The starting design is a minibinder of 63 residues, set against the BIG2 domain-containing protein from Sediminibacterium sp. KACHI17. Every structure and every shift in binding described here is computed; none of it is measured.

Target sequence: MTAASLSVISCQKNESDTQKDDPTALKIEASKTTAKVGESVTIQVKNADADLVAVWNVTPASSATLSEKYSSNQKNTISFSAAGSYTVTADLKKVSCDTATVRALGMDSCLKMAALKYATSVKIEVGN
Starting binder sequence: NWEEEEEPEDPAARQQWLEVLMFYLRQFIKRLRREGASQRVIRMVRNKLRELEARYRRLMAAQ

Backbone model:
């Protein structure tokens, strides 16, 4: 209960949300986290740099359908053919290349991909 | 927080790696056109996209 803790608390209305939400704040926001078989749920990565490519996965995969495997706008749609608990995951890829580097070093040196060390996920409960 | 990714040896992982890069390059070309980049730069990027598309077609034909 130090002043530093209270400093965190003084950001509490904003930073307790930030602390609970993680201030780097990568998350998936879903239009609903409880759905029925056959319903579409929209999902979106929040608080990531806009230039990252989202790579989407779902577990279990066999009864879920993602509209896109990848999205540059970090949005997607998912639907389910069976009841169950599903985890939707987004991995963020940084792919970069700029015109100065293309000119100076060519495409092989310019085009690089890196992945964020951790992914973000959201759980969706699906009933009949 | 970032880990560099090199081209994977596993075919399924390589498929995704190629798909992400091709997806990115298509978006990059659109941005370059909007920003009025030189035709030489756009051509260099398109040539790389064509190379990756050819590698992707060969990968998919082998599966």
């Amino acid at each position: 209960m130090t002043a530093a803790s209270l400093s965190v608390i003084s950001c509490q209305k904003n930073e307790s949300d930030t602390q609970k939400d993680d201030p780097t704040a990568l998350k998936i926001e879903a239009s609903k986290t409880t759905a029925k078989v056959g319903e579409s749920v929209t999902i979106q990565v929040k608080n990531a740099d806009a230039d990252l490519v989202a790579v989407w996965n779902v577990t279990p995969a066999s009864s879920a359908t993602l509209s896109e495997k990848y999205s540059s706008n970090q949005k997607n749609t998912i639907s389910f053919s069976a009841a169950g608990s599903y985890t939707v995951t987004a991995d963020l890829k940084k792919v970069s290349c700029d015109t100065a580097t293309v000119r100076a070093l060519g495409m092989d040196s310019c085009l690089k991909m890196a992945a964020l060390k951790y992914a973000t996920s959201v759980k969706i409960e699906v009933g009949n | 927080n970032w880990e560099e990714e090199e081209e994977p040896e596993d075919p399924a992982a390589r498929q995704q790696w190629l798909e992400v890069l091709m997806f990115y390059l298509r978006q990059f070309i659109k941005r370059l056109r909007r920003e009025g980049a030189s035709q030489r730069v756009i051509r260099m990027v398109r040539n790389k996209l064509r190379e990756l598309e050819a590698r992707y077609r060969r990968l998919m034909a082998a599966q």

The binder sits on the target in three parts. Its first residues form a strand beside the target's: the backbones of Asn1 and Glu3 hydrogen-bond to those of target Lys117 and Ala115, while Trp2 lies over Leu52, Lys94 and Ala114 to Leu116. Helix 1 carries Glu19, Phe23 and Tyr24 across a surface that includes target Tyr70, Val95 and Leu111. Helix 2 brings Val41, Met44, Val45 and Lys48 to the target's helical region, from Thr99 to Asp108. Each candidate below is compared with the reference, meaning the best design so far, and replaces it only if it is predicted to bind better.

Evaluate V45W, on helix 2 of the binder: better binder, worse binder, or equivalent? Much worse, by prediction, so the reference stays. Val45 is a small side chain resting against target Met107. With Trp there, the model no longer places the binder with confidence, so no new contacts can be read. The likely reason is size: Trp is far bulkier than Val and may not fit the space beside Met107.

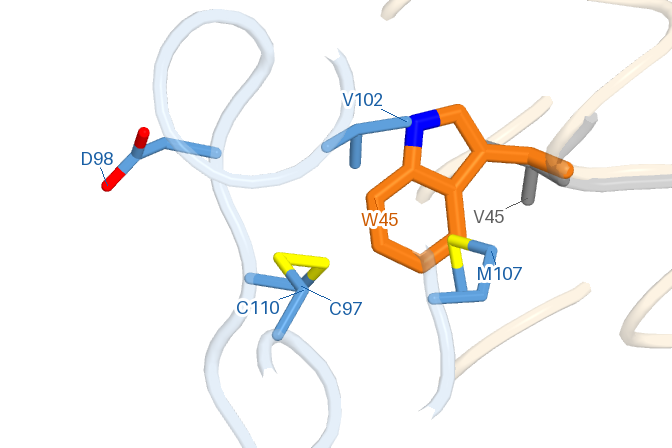
V45W laid onto the earlier design's placement, with the old side chain in gray, the new one in orange and target residues including Val102 and Met107 in blue. Here and below, any dashes link polar atoms that lie close in one sampled model; some don't hold up in repeat predictions, and the text doesn't count them.

Thinking about E19K plus L21F, both on helix 1. Worth it? Probably not; binding is predicted to fall sharply, and neither replacement is kept. In the reference, Glu19 hydrogen-bonds to target Tyr70 and lies against it, while Leu21 touches Leu111 and Met113. The candidate has no reliable predicted placement. E19K turns a negative charge into a positive one, which may cost the Tyr70 contact, but the pair cannot show which replacement does the harm.

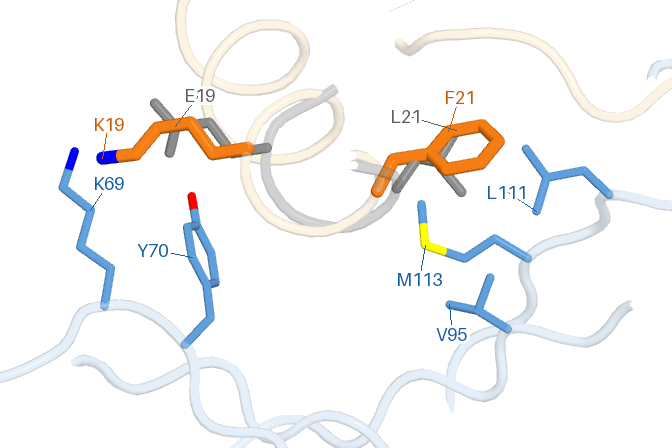
L21F and E19K laid onto the earlier design's placement, near target Lys69, Tyr70, Leu111 and Met113.

We are deciding which designs to keep, so should the candidate with N1Y and Q16W bind the target worse than the reference? Yes, far worse, according to the prediction, and the reference is unchanged. Asn1 contributes a backbone-to-backbone hydrogen bond with target Lys117; Gln16, on helix 1, only grazes Val55 and Tyr70. Both replacements bring in large aromatic rings, and the interface is no longer predicted with confidence. Added bulk is a plausible cause, though which ring matters stays open.

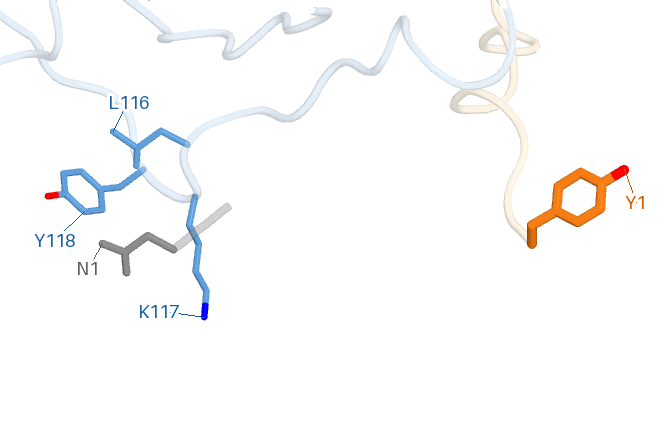
N1Y laid onto the earlier design's placement, near target Leu116, Lys117 and Tyr118.

Predict the consequence of F23Q, in helix 1, for target engagement. Probably much weaker engagement; the candidate is dropped. Phe23 lies against target Val53, Tyr70 and Ser71. Once Gln takes its place, the model cannot settle on a binding arrangement. Gln is polar and lacks the ring, so it probably makes a poor partner for Val53 and Tyr70.

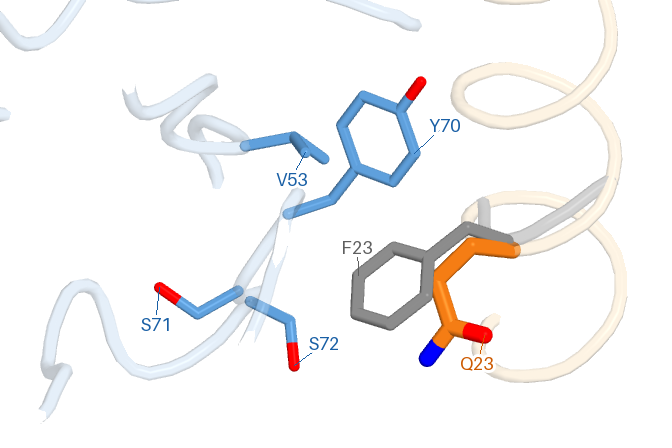
F23Q laid onto the earlier design's placement, near target Val53, Tyr70, Ser71 and Ser72.

Is the candidate with E5M and Y24A an improvement over the reference for binding the target? Yes, a predicted improvement, and both replacements are carried forward. Glu5, in the loop after the strand, has a salt bridge with target Lys93. Met5 gives that up but keeps the backbone hydrogen bond with Met113 and now also touches Met113 and Ala114. On helix 1, Tyr24 contacts Val95, Ser96 and Leu111 and hydrogen-bonds to the backbone of Cys97; Ala24 keeps only Val95, while neighboring Leu21 gains contact with it. Nonpolar Met may suit Met113 and the alanines better than charged Glu, but the contacts alone do not explain the gain, nor divide it between the two.

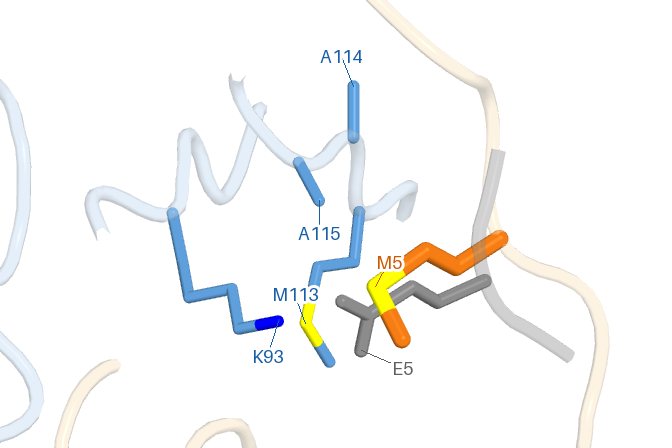
E5M near target Lys93, Met113, Ala114 and Ala115.

Could W2F, in the binder's strand, give a tighter hold on the target? Yes, a tighter hold is predicted, and Phe2 joins the reference. Trp2 and Phe2 touch the same target residues: Leu52, Lys94, Ala114, Ala115 and Leu116. The contact list therefore gives no reason for the gain. One possibility is that the smaller ring fits this patch with less crowding.

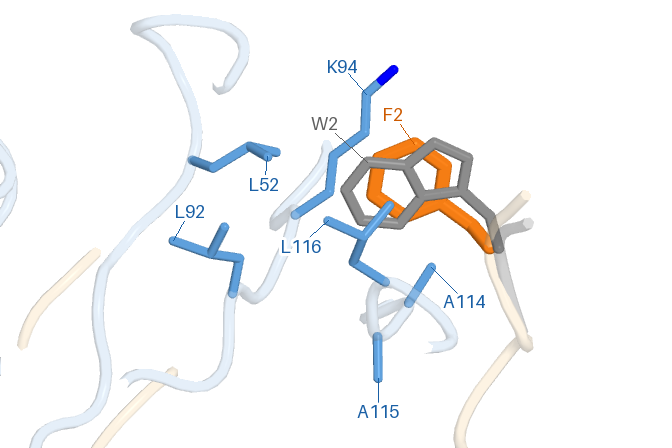
W2F over target Leu52, Lys94, Ala114, Ala115 and Leu116.

Evaluate F28W, on helix 1: better binder, worse binder, or equivalent? A better binder, as modelled, so Trp28 enters the reference. Phe28 reaches target Cys97 and Asp98. Trp28 keeps both, adds Ser5, Leu6, Val102 and Met107, and its side chain hydrogen-bonds to the backbone of Ala3. Elsewhere, binder Arg40 comes near target Arg103, a pairing of like charges. The larger aromatic surface, with a group able to hydrogen-bond, probably accounts for the gain.

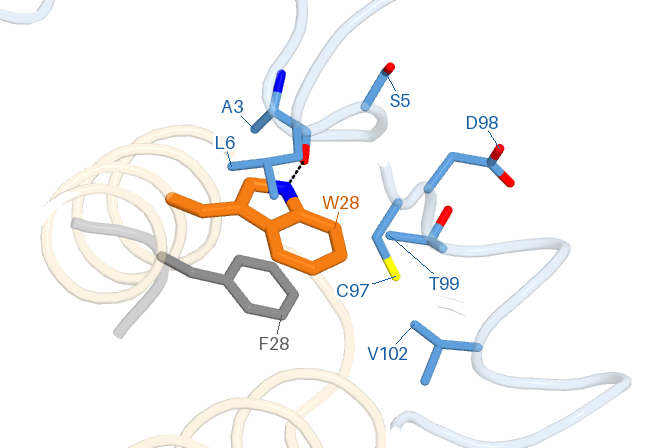
F28W near target Ala3, Ser5, Leu6, Cys97, Asp98 and Val102.

Q16I on helix 1 together with K48Q on helix 2: worth it? Probably not; a large loss of binding is predicted, and the reference stands. Gln16 makes only slight contact with target Val55, Tyr70 and Lys93. Lys48 does more, forming a salt bridge with Asp108 and lying against Met107 and Leu111. The model offers no trustworthy placement for the candidate. Neutral Gln cannot replace the salt bridge, which may be the main cost, but Q16I is not ruled out.

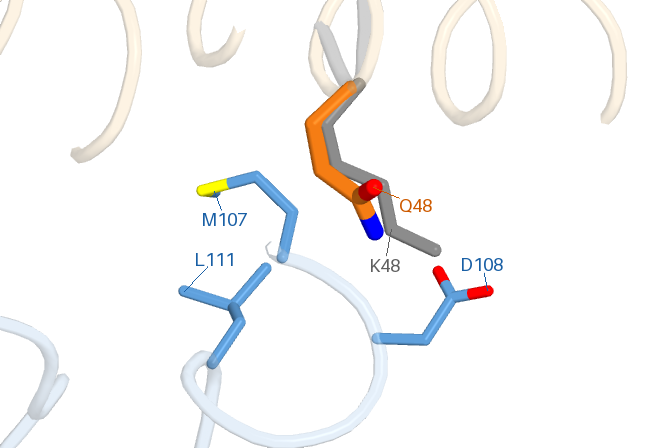
K48Q laid onto the earlier design's placement, near target Met107, Asp108 and Leu111.

Again choosing which designs to keep: should N1E, at the start of the strand, bind worse than the reference? No, about the same is expected, and Asn1 is retained. The backbone hydrogen bond with target Lys117 survives, and the Glu side chain now also rests against Lys117. That opposite-charge neighbor brings no predicted gain, perhaps because the backbone does most of the work here.

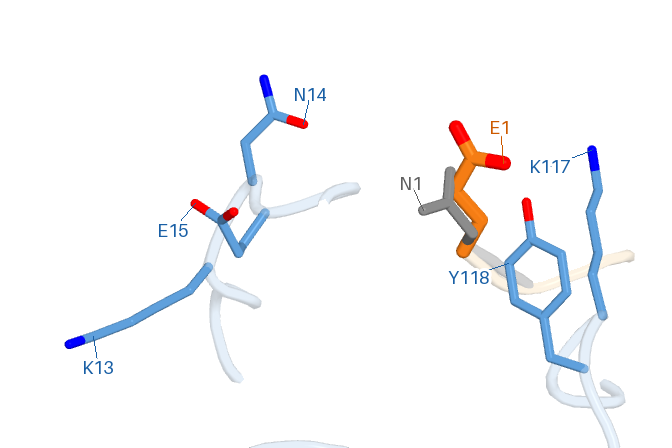
N1E near target Lys117 and Tyr118.

What does A24G, on helix 1, do to target engagement? It probably weakens it, and Ala24 stays. Ala24 rests on target Val95, and Gly24 scarcely reaches it. Nearby, Gln27 gains a hydrogen bond to Ser72, and Arg40 is no longer close to Arg103, yet neither shift rescues the candidate. Gly has no side chain to offer Val95, which plausibly explains the loss.

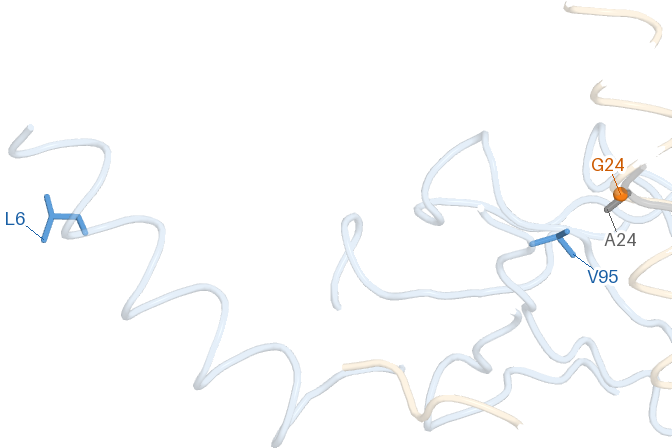
A24G near target Leu6 and Val95.

Is the candidate with E19D and R31S, both on helix 1, an improvement over the reference? No, it's a large step backward in the prediction, and neither replacement is kept. Glu19 now has a salt bridge with target Lys69 as well as its hydrogen bond to Tyr70. Arg31 touches Ala3 and hydrogen-bonds to the backbone of Ser5. No dependable placement emerges for the candidate. Asp keeps the negative charge but is shorter, and Ser is both shorter and uncharged, so either could lose its partners; the pair does not say which matters more.

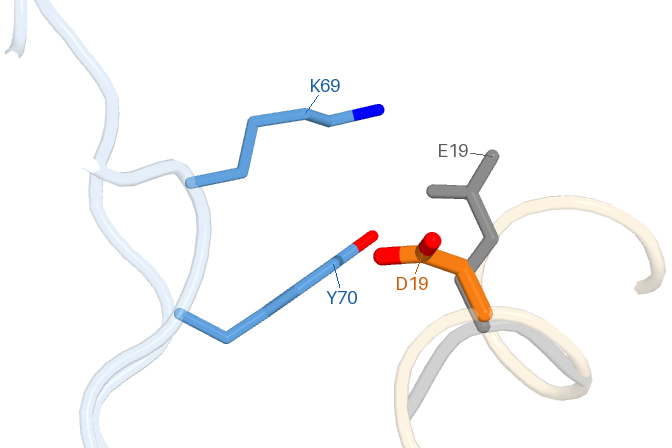
E19D laid onto the earlier design's placement, near target Lys69 and Tyr70.

Could F2Y in the strand, with R31A on helix 1, give the binder a tighter hold? No, the hold is predicted to stay similar, and the reference keeps Phe2 and Arg31. Tyr2 gains a hydrogen bond to target Asp49 and retains most of Phe2's contacts, losing Ala115. Ala31 loses the hydrogen bond to Ser5 and nearly all contact with Ala3. The gain and the loss may offset each other, or both may matter little.

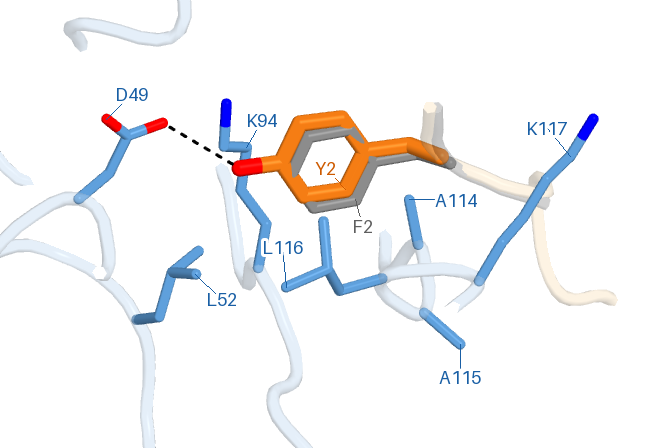
F2Y near target Asp49, Leu52, Lys94, Ala114 and Leu116.

Evaluate E51D, on helix 2: better, worse, or equivalent? Equivalent, by prediction, so Glu51 remains. Glu51 sits near target Asp108, negative beside negative. The shorter Asp51 has no lasting contact with the target. Easing that like-charge approach brings no predicted benefit, which suggests it costs little.

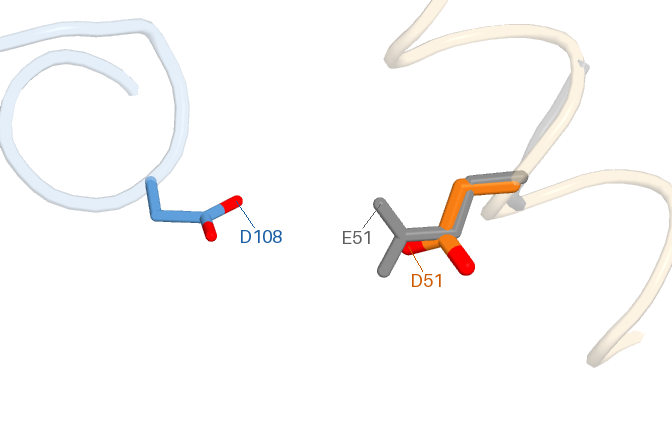
E51D near target Asp108.

And L25V, on helix 1, is that worth it? Not for binding; no real change is expected, and Leu25 stays. Leu25 touches target Met107 and Leu111, while Val25 keeps only Leu111. Both side chains are nonpolar, so the remaining contact may be enough.

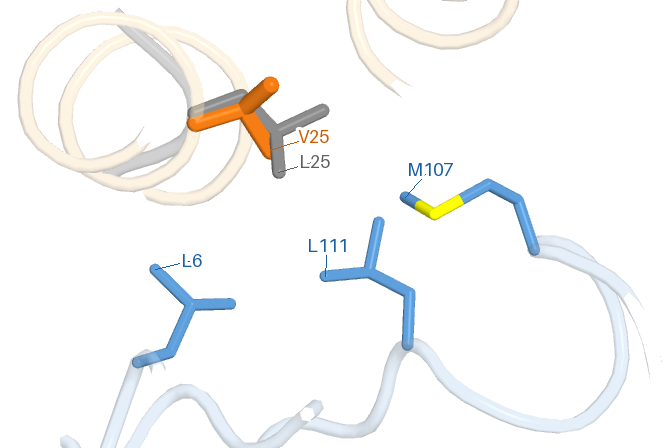
L25V near target Leu6, Met107 and Leu111.

Should the candidate with F23W and W28E, both on helix 1, bind the target worse than the reference? Yes, far worse in the prediction, and it is set aside. Phe23 lies against target Val53, Tyr70, Ser71 and Ser72; Trp28 has its broad contacts from Ser5 to Met107 and its hydrogen bond to Ala3. With both replaced, the predicted interface is no longer reliable. Putting a charged Glu where a large aromatic sits is a likely cause, though F23W may contribute.

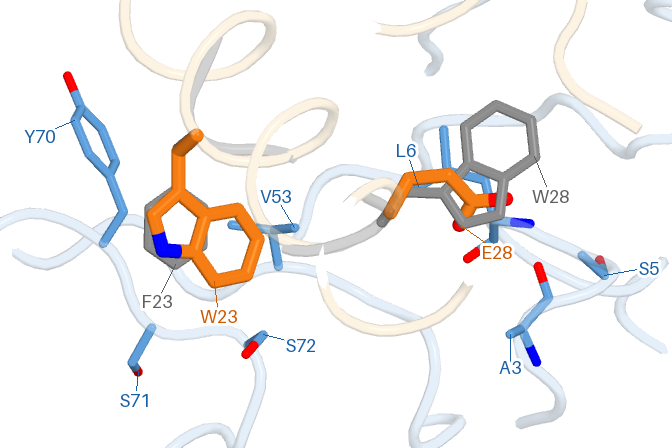
W28E and F23W laid onto the earlier design's placement, near target Ala3, Ser5, Leu6, Val53 and Tyr70.

Predict the consequence of E35M, near the end of helix 1. Probably no change in engagement, so Glu35 is kept. Glu35 touches target Ala3 and hydrogen-bonds to its backbone. Met35 has no steady contact there, and Arg40 also moves away from Arg103. The Glu35 contact therefore seems to add little to predicted binding.

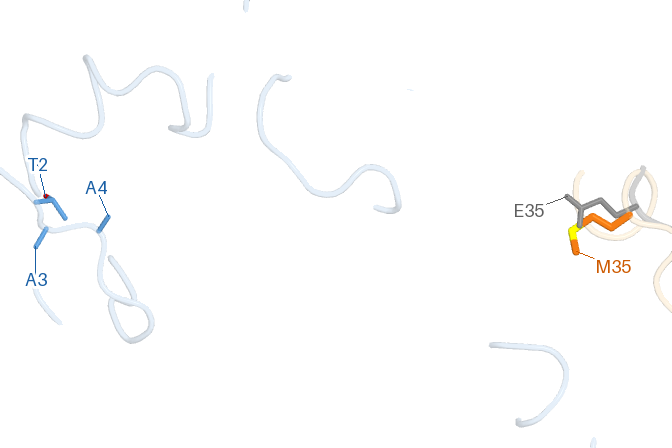
E35M near target Thr2, Ala3 and Ala4.

Is E3V, in the strand, an improvement over the reference? No, it's on par by prediction, and Glu3 stays. The backbone hydrogen bond with target Ala115 is present either way. Val3 loses Glu3's side-chain contact with Lys117, and Arg40 again moves away from Arg103. As at position 1, the backbone probably matters more than the side chain.

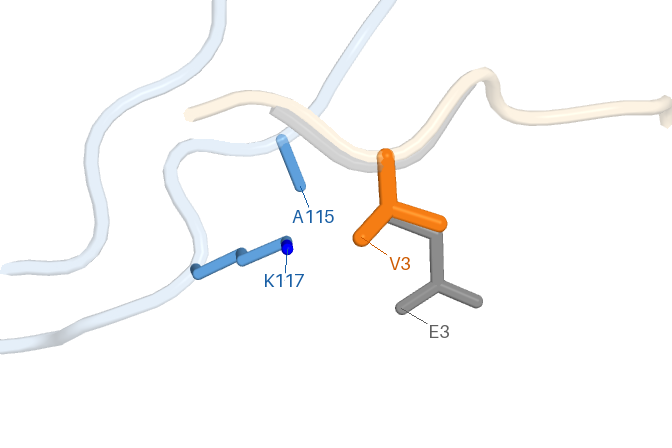
E3V near target Ala115 and Lys117.

The best design overall is therefore the reference carrying E5M, Y24A, W2F and F28W, with a confidently modelled interface and predicted binding far better than the start.

Final binder sequence: NFEEMEEPEDPAARQQWLEVLMFALRQWIKRLRREGASQRVIRMVRNKLRELEARYRRLMAAQ

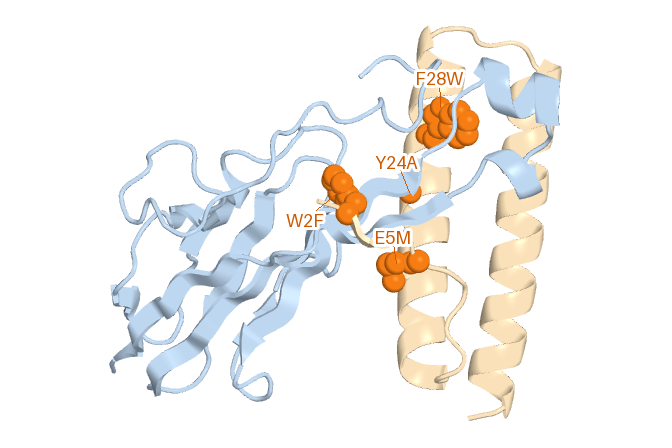
The whole final complex, with the target in pale blue, the binder in pale orange and the side chains that differ from the start as orange spheres.

For this target, the predictions favor a binder strand whose backbone pairs with Ala115 and Lys117. The side chains at positions 1 and 3 look flexible, although N1Y fails alongside Q16W. Position 2 wants an aromatic: Phe is favored over Trp, and Tyr holds level when paired with R31A. Met at position 5 and a small residue at 24 arrive together, so their shares of the gain are unknown, but Ala24 is favored over Gly.

Further along helix 1, position 23 wants Phe rather than polar Gln, and position 28 wants Trp, which spans Ser5, Leu6 and Met107. Glu19, facing Lys69 and Tyr70, looks worth keeping, since both candidates that change it do far worse, each with a second replacement present. Leu25 can shrink to Val, and Glu35 can lose its contact, without a predicted cost.

On helix 2, Val45 should not grow to Trp, and Lys48 is best left opposite Asp108, with the caution that K48Q is tried only beside Q16I. In general, the predictions warn against extra bulk beside Met107 at position 45, against polar replacements for the central aromatics, and against giving up charges that face an opposite charge on helix 1 or 2. The loop is different: Glu5 gives up its salt bridge with Lys93 in a candidate that still improves.